# Tuning a minibinder against a Corynebacterium deacetylase

The target is a deacetylase from Corynebacterium, or possibly one domain of it.

Target sequence: MPRLLASISSVFDQSLSSTRKLVDALDAEGIPVSLLIAPRVGAHWHLAKDKRTLVWLQAQQAAGRCLILNGFDVTAQGRRAEFARLKQHEANLRLAGATRQMHRLGFDFDIFAPPRWELSPGTLEASKSYGFRVVASRQGMYYMDSGELLSCRNVSIGEGYGAKKWWRNFVIRTAERQAQESELVRLSVSARQLGDEAVRADFLRAVEQAVARGAQPADYALLL

Starting binder: SLADGLRRAGFKNPADAVFDAPDNAPEDADEDGDGIEQVLETLRERRGFTDAELEELRRWIESL

Co-folded model of the target and the binder:
Amino acid sequence: MPRLLASISSVFDQSLSSTRKLVDALDAEGIPVSLLIAPRVGAHWHLAKDKRTLVWLQAQQAAGRCLILNGFDVTAQGRRAEFARLKQHEANLRLAGATRQMHRLGFDFDIFAPPRWELSPGTLEASKSYGFRVVASRQGMYYMDSGELLSCRNVSIGEGYGAKKWWRNFVIRTAERQAQESELVRLSVSARQLGDEAVRADFLRAVEQAVARGAQPADYALLL
Amino acid sequence: SLADGLRRAGFKNPADAVFDAPDNAPEDADEDGDGIEQVLETLRERRGFTDAELEELRRWIESL
């Protein structure tokens, strides 16, 4: 029986209200959702300086929700995924900073999922030093103890054309197909886009179609 | 045909090709375009799809 792993990325001050609304809707249906979080997003947002978001995220962790480390300073590289092209040393610096800052805020992570789900070989090597049991990429999950890759594509409603209707339809159809053909269905949504009710509705539809096709909801802690 | 392009590029179906096209739409893009041309051009450049094959793929995308 396939399992559905849903997640929300880009959680920060501007997306908190929309994130909470989607989380509440999914919780009401008994569908767990994991949250991808980072200490910094762009040039002006720091989790440590945003008490509302910090307190809410701490409460989510305390309630048992799976929180996932997303990066150090998400979108600081502009259009480039933060970890997609880093050499090992630079990835070490960022992961050390991210895990240390998040630990001071009360968070520890078993799972790392880099921005845009993309990581370099150097980042994968660096990731071995921070206690992650799983590193989740667009193509699958790396089990850090064994070094095995569990192949399972993540499909996201994201930004740019990743938020357009044809792409959202593609995500819905892919959710249906993966539920019939795979052991895992992985769906994610950027919280930056959740202010658009049509985007929120289509993400919920993708989740519902996976469940209708027999996927049983879980969160990313299933992988541990 | 699209089937020939998919086979040549190592894809089983059109959905695999669309998934493999770059998900590198600009994160801060202000473009009003729908991104279909971006996906098709990426597949032309990286995977050698012909214009005829890409037109079939466009029709498949538009049927979603």
């Amino acid at each position: 029986m396939p399992r559905l792993l849903a997640s929300i990325s880009s959680v920060f001050d501007q997306s908190l209200s929309s994130t909470r609304k989607l989380v509440d809707a999914l919780d009401a249906e008994g569908i767990p959702v994991s949250l991808l979080i980072a200490p910094r997003v762009g040039a002006h947002w720091h989790l440590a300086k945003d008490k509302r978001t910090l307190v809410w995220l701490q409460a989510q962790q305390a309630a048992g929700r799976c929180l996932i480390l997303n990066g150090f300073d998400v979108t600081a590289q502009g259009r480039r995924a933060e970890f997609a092209r880093l050499k090992q040393h630079e990835a070490n610096l960022r992961l050390a900073g991210a895990t240390r800052q998040m630990h001071r805020l009360g968070f520890d992570f078993d799972i790392f999922a880099p921005p845009r789900w993309e990581l370099s070989p150097g980042t994968l090597e660096a990731s071995k030093s921070y206690g992650f049991r799983v590193v989740a990429s667009r193509q699958g999950m790396y089990y850090m103890d064994s070094g095995e890759l569990l192949s399972c594509r993540n499909v996201s409603i994201g930004e740019g054309y990743g938020a357009k209707k044809w792409w959202r339809n593609f995500v819905i159809r892919t959710a249906e197909r993966q539920a019939q053909e795979s052991e895992l269905v992985r769906l994610s949504v950027s919280a930056r886009q959740l202010g658009d009710e049509a985007v929120r509705a289509d993400f919920l539809r993708a989740v519902e179609q996976a469940v209708a096709r027999g996927a049983q909801p879980a969160d990313y802690a299933l992988l541990l | 045909s699209l089937a020939d392009g998919l086979r040549r590029a190592g894809f089983k179906n059109p959905a695999d090709a669309v998934f493999d096209a770059p998900d590198n739409a600009p994160e801060d893009a202000d473009e009003d375009g729908d991104g279909i041309e971006q996906v098709l051009e990426t597949l032309r450049e990286r995977r050698g799809f012909t214009d005829a094959e890409l037109e079939e793929l466009r029709r498949w995308i538009e049927s979603l």

All structures and effects on binding described here are computed predictions, not measurements.

## Around the target's K164, R153 and F170

What is the expected affinity change for the binder's G33->D variant? A decrease. In a binder loop, G33 only grazes the target's K164, and aspartate merely brushes K164 and Y161. Binder E27 gains contact with target R79. These contacts don't explain the decline, and the starting design remains the current lead.

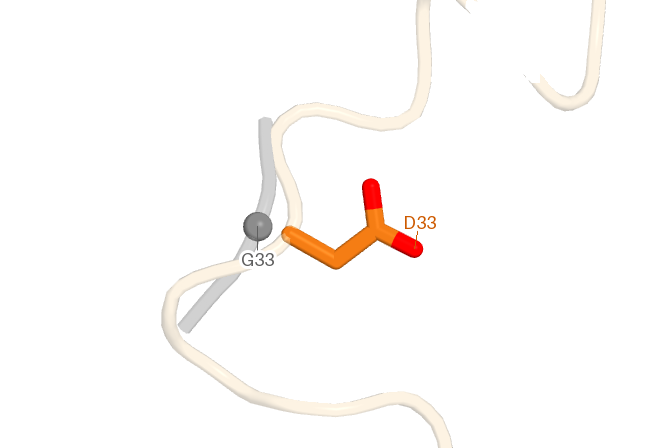
G33->D, with the old side chain gray and the new one orange; target residues, blue in other close-ups, are too distant to be drawn. Throughout, dashed lines are the polar contacts of just the one model drawn; some don't hold up in repeat predictions, and the text doesn't count them.

Is this binder improved by F19->D? It appears not; predicted binding worsens. F19, on helix 2, lies against the target's R138, R153 and V155, with a backbone hydrogen bond to R138. Aspartate instead forms a salt bridge with R153 and touches F170, while the binder shifts and its D16 loses R153. The new charge seems a poor substitute for the broad ring.

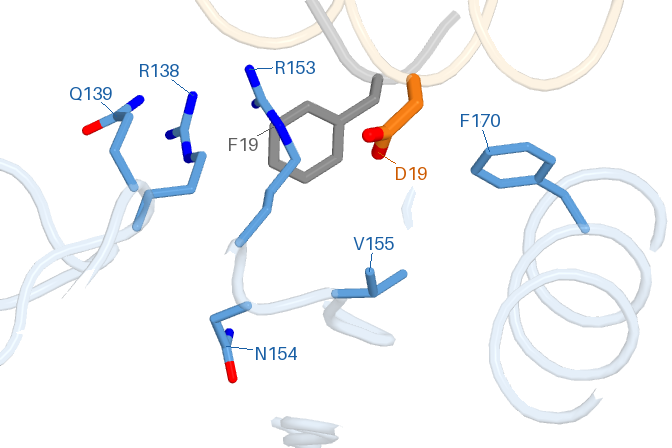
F19->D among target residues including R138, R153, V155 and F170.

Does A15->Q improve binding, or is it a liability? It is a predicted liability. On helix 2, glutamine presses against the target's F170 and R177, which alanine hardly reaches. However, binder D16 and F19 lose their polar links to target R153 and R138, so the extra bulk may unsettle its neighbours.

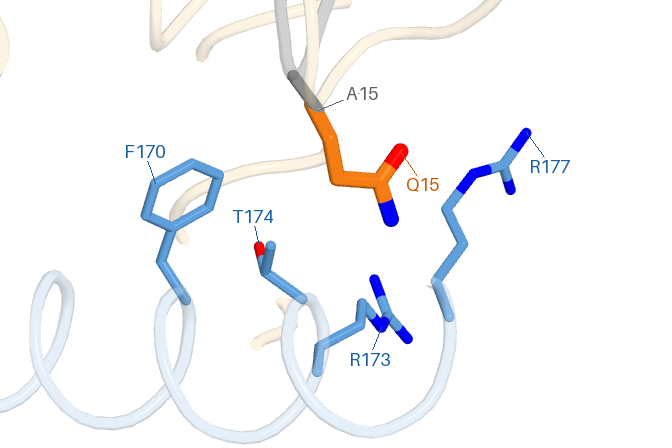
A15->Q beside the target's F170, R173, T174 and R177.

Is binding lost with I61->L? Yes, modelled binding declines sharply. Both side chains rest on the target's W166 from helix 4, though binder V18 loses touch with target W167. The contacts explain little of so large a drop; isoleucine's branching may matter to how the helices fit together.

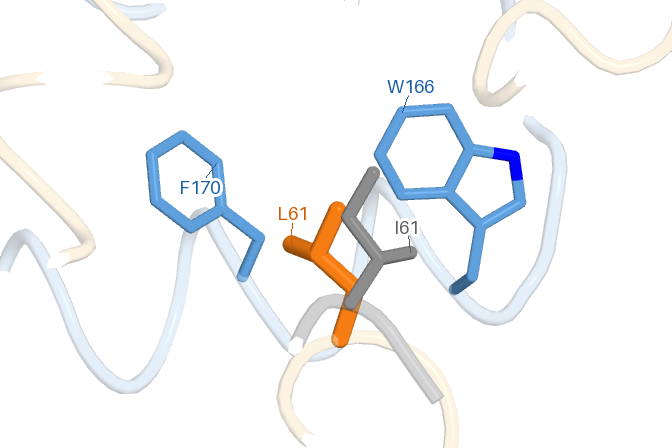
I61->L beside the target's W166 and F170.

## The target's arginine-bearing loops

Suppose E27->D is introduced into the binder. What happens to its binding? Probably little, according to the prediction. This loop glutamate skims the target's R79, whereas aspartate forms a salt bridge with R85. Charge pairs on mobile loops often add little because water competes for them. The change is not kept.

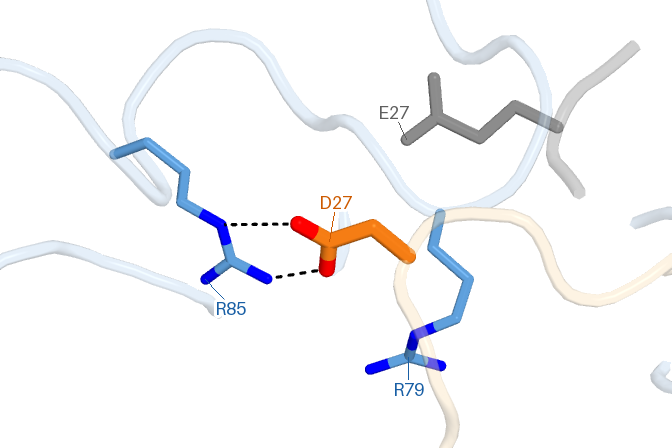
E27->D near target R79 and R85, with the old binder overlaid on the new pose.

Is A25->D worth making? Probably not; binding is predicted to fall. A25, in the same loop, lightly touches the target's R116 and E159 through Y161. Aspartate pairs with R116 but also sits near the negative E118, and binder F19 loses its hold on target R138. Repulsion and rearrangement may outweigh the new salt bridge.

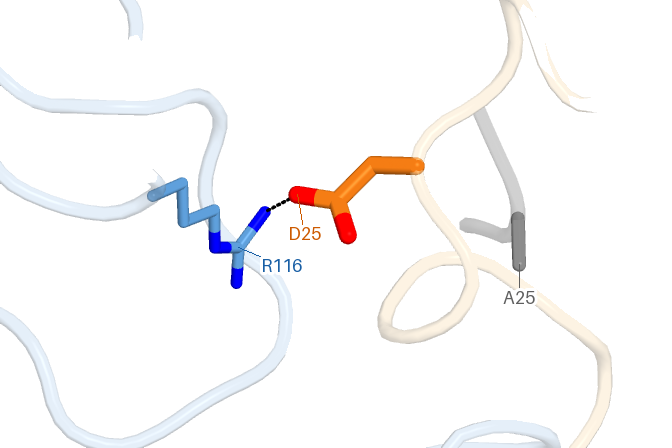
A25->D near target R116, with the old binder overlaid on the new pose.

How is affinity expected to respond to D23->Y? It decreases. D23, on helix 2, forms a salt bridge with the target's R138, despite E118 nearby. Tyrosine lies against R138, G160 and Y161, but the binder moves and its D34 loses a backbone hydrogen bond to target W166. The added packing apparently cannot repay those losses.

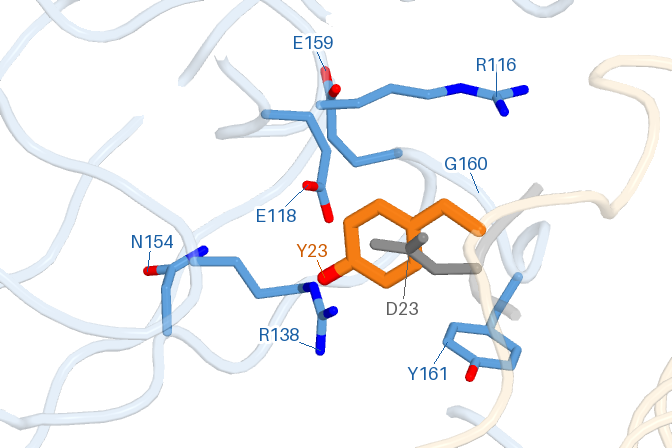
D23->Y among target residues including E118, R138, G160 and Y161.

## The target's aromatic patch and its rim

Does L64->H make this a better binder? It appears not; predicted binding is far worse. The terminal leucine rests against the target's F170 and R173. With histidine, the binder cannot be placed reliably, so its new contacts are unknown. A more polar ring may be ill suited to covering F170.

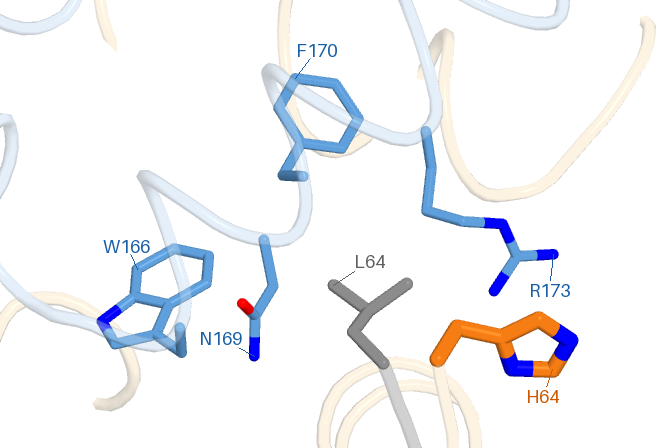
L64->H near target W166, N169, F170 and R173, with the variant overlaid on the earlier design's pose.

Is A25->V a help or a liability? Neither; it is predicted to be neutral. Like alanine, valine in this loop only grazes the target's Y161, while binder Q38 slips off that ring. Valine may be too short to add useful packing, and alanine stays.

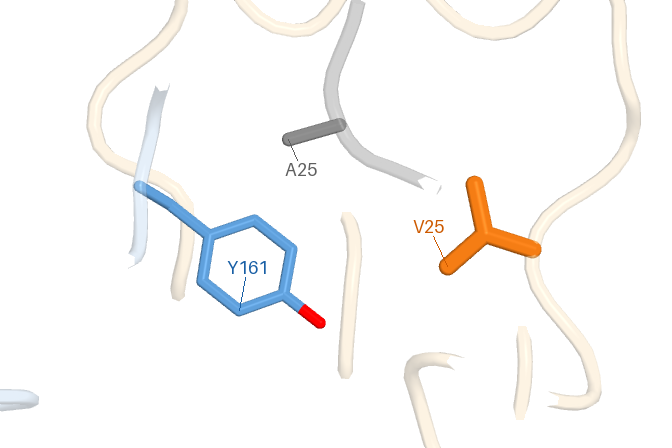
A25->V near target Y161, with the old binder overlaid on the new pose.

Is binding lost with D16->Q? Yes, computed binding falls steeply. D16, on helix 2, forms a salt bridge with the target's R153, whereas neutral glutamine finds no lasting partner. The binder shifts, its D20 takes over R153, and its F19 leaves target R138. The charge at position 16 probably helps anchor the starting pose.

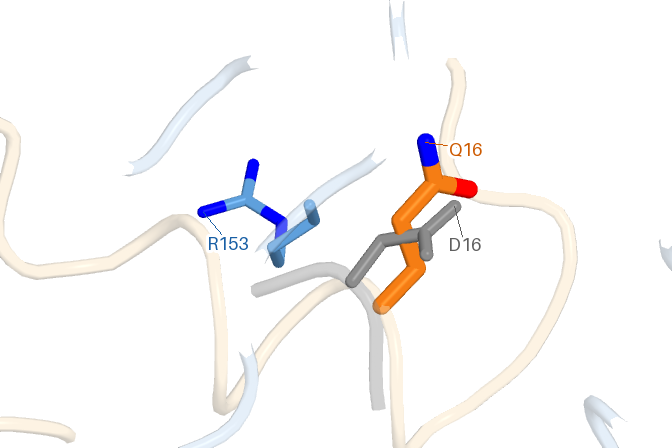
D16->Q beside the target's R153.

Suppose the binder carries I36->F. What becomes of its binding? It is predicted to weaken greatly. Either side chain meets the target's W166 from helix 3, but binder Q38 loses target Y161. That loss also accompanies the neutral A25->V step, so it explains little. The larger ring may simply fit poorly.

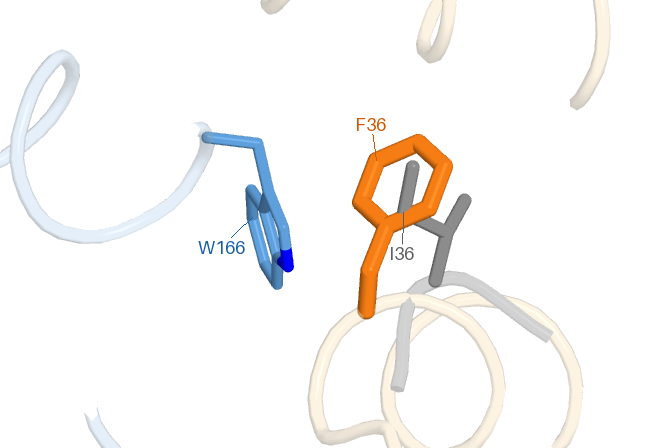
I36->F beside the target's W166.

What about P22->V: is it worth it? Probably, yes; a gain in binding is predicted. P22, on helix 2, scarcely meets the target's Y161, while valine nestles against both Y161 and W167. The binder shifts, bringing its F19 onto target W167, F170 and T174. This wider hydrophobic contact seems to outweigh the losses, which include binder D16's salt bridge and F19's backbone hydrogen bond. Replacing proline may also relax the helix. This variant becomes the current lead.

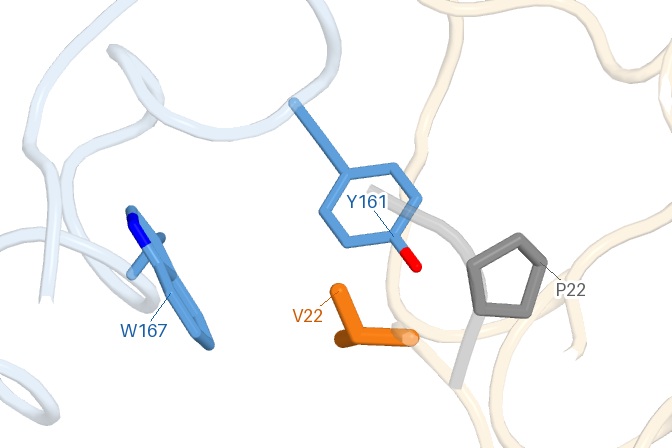
P22->V beside the target's Y161 and W167.

## Around the target's R79 and Y161

What affinity change is expected when G35->R is added to the current lead? None to speak of. On helix 3, arginine lies along the target's Y161 and W166, which glycine only skims, and hydrogen bonds to the backbone of G160. It also approaches the target's positive R79, which may cancel those gains. Glycine stays.

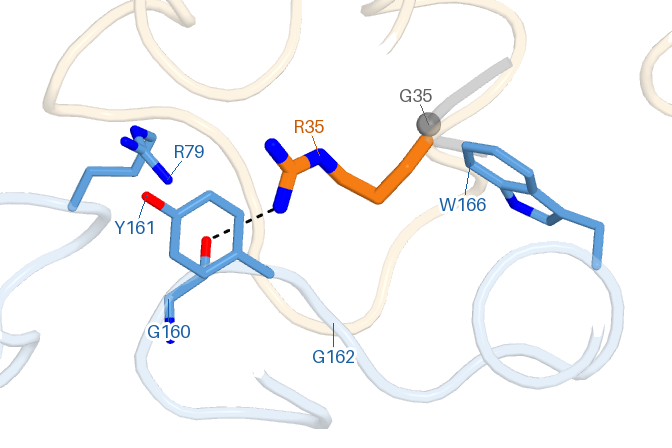
G35->R among the target's R79, G160, Y161, G162 and W166.

Is the current lead, now carrying V22, improved by E27->D? It appears not; predicted binding is about the same. Here the loop glutamate already forms a salt bridge with the target's R85, and aspartate preserves it. Either length seems adequate, and E27 is retained.

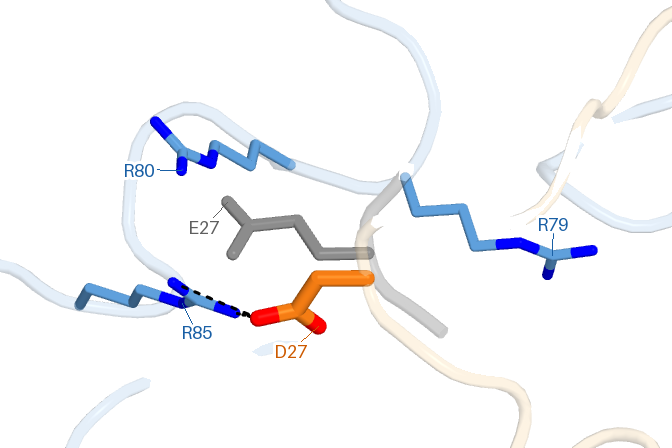
E27->D near the target's R79, R80 and R85.

Does A25->L improve binding, or is it a liability? It improves predicted binding. In the current lead, this loop alanine has no consistent target contact. Leucine settles against the target's R79 and Y161, although binder E31 loses a salt bridge with target R116. A longer nonpolar side chain plausibly supplies packing that aspartate and valine cannot, though those steps precede P22->V and its shift in pose. The change is kept.

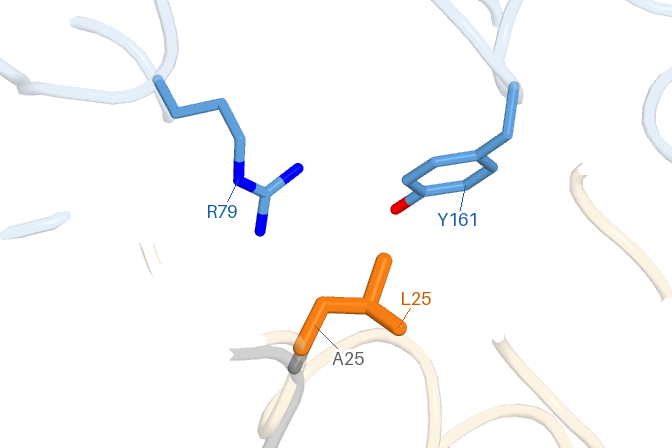
A25->L beside the target's R79 and Y161.

## The whole interface

The best design combines P22->V and A25->L. It is predicted to bind far better than the start, and its interface is modelled with confidence.

Final binder: SLADGLRRAGFKNPADAVFDAVDNLPEDADEDGDGIEQVLETLRERRGFTDAELEELRRWIESL

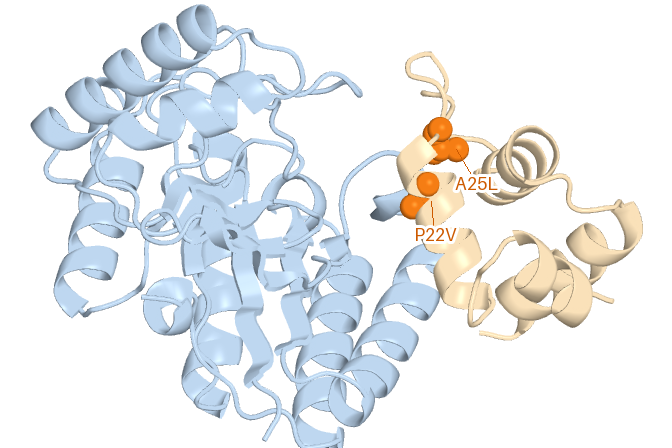
The final complex, with the target pale blue, the binder pale orange and the changed side chains, V22 and L25, as orange spheres.

The predictions favor hydrophobic cover for the target's aromatic residues. Binder I36, V39 and I61 meet target W166, while binder A15, V18, W60 and L64 gather on target F170. The binder's F19 ring spans target R153, V155, W167, F170 and T174. Valine at 22 and leucine at 25 extend the cover over target Y161.

At the rim, the predictions favor acids facing arginines: binder D23 with target R138 and R153, and either acid at 27 with target R85. Binder D16 appears important in the starting pose, although its salt bridge is absent from the final one.

They argue against reshaping the binder's isoleucines at 36 and 61, putting polar or charged side chains at 15, 19, 25 or 64, removing the charge at 16 or 23, and replacing G33 with aspartate. A new contact appears to offer little when it also brings like charges together.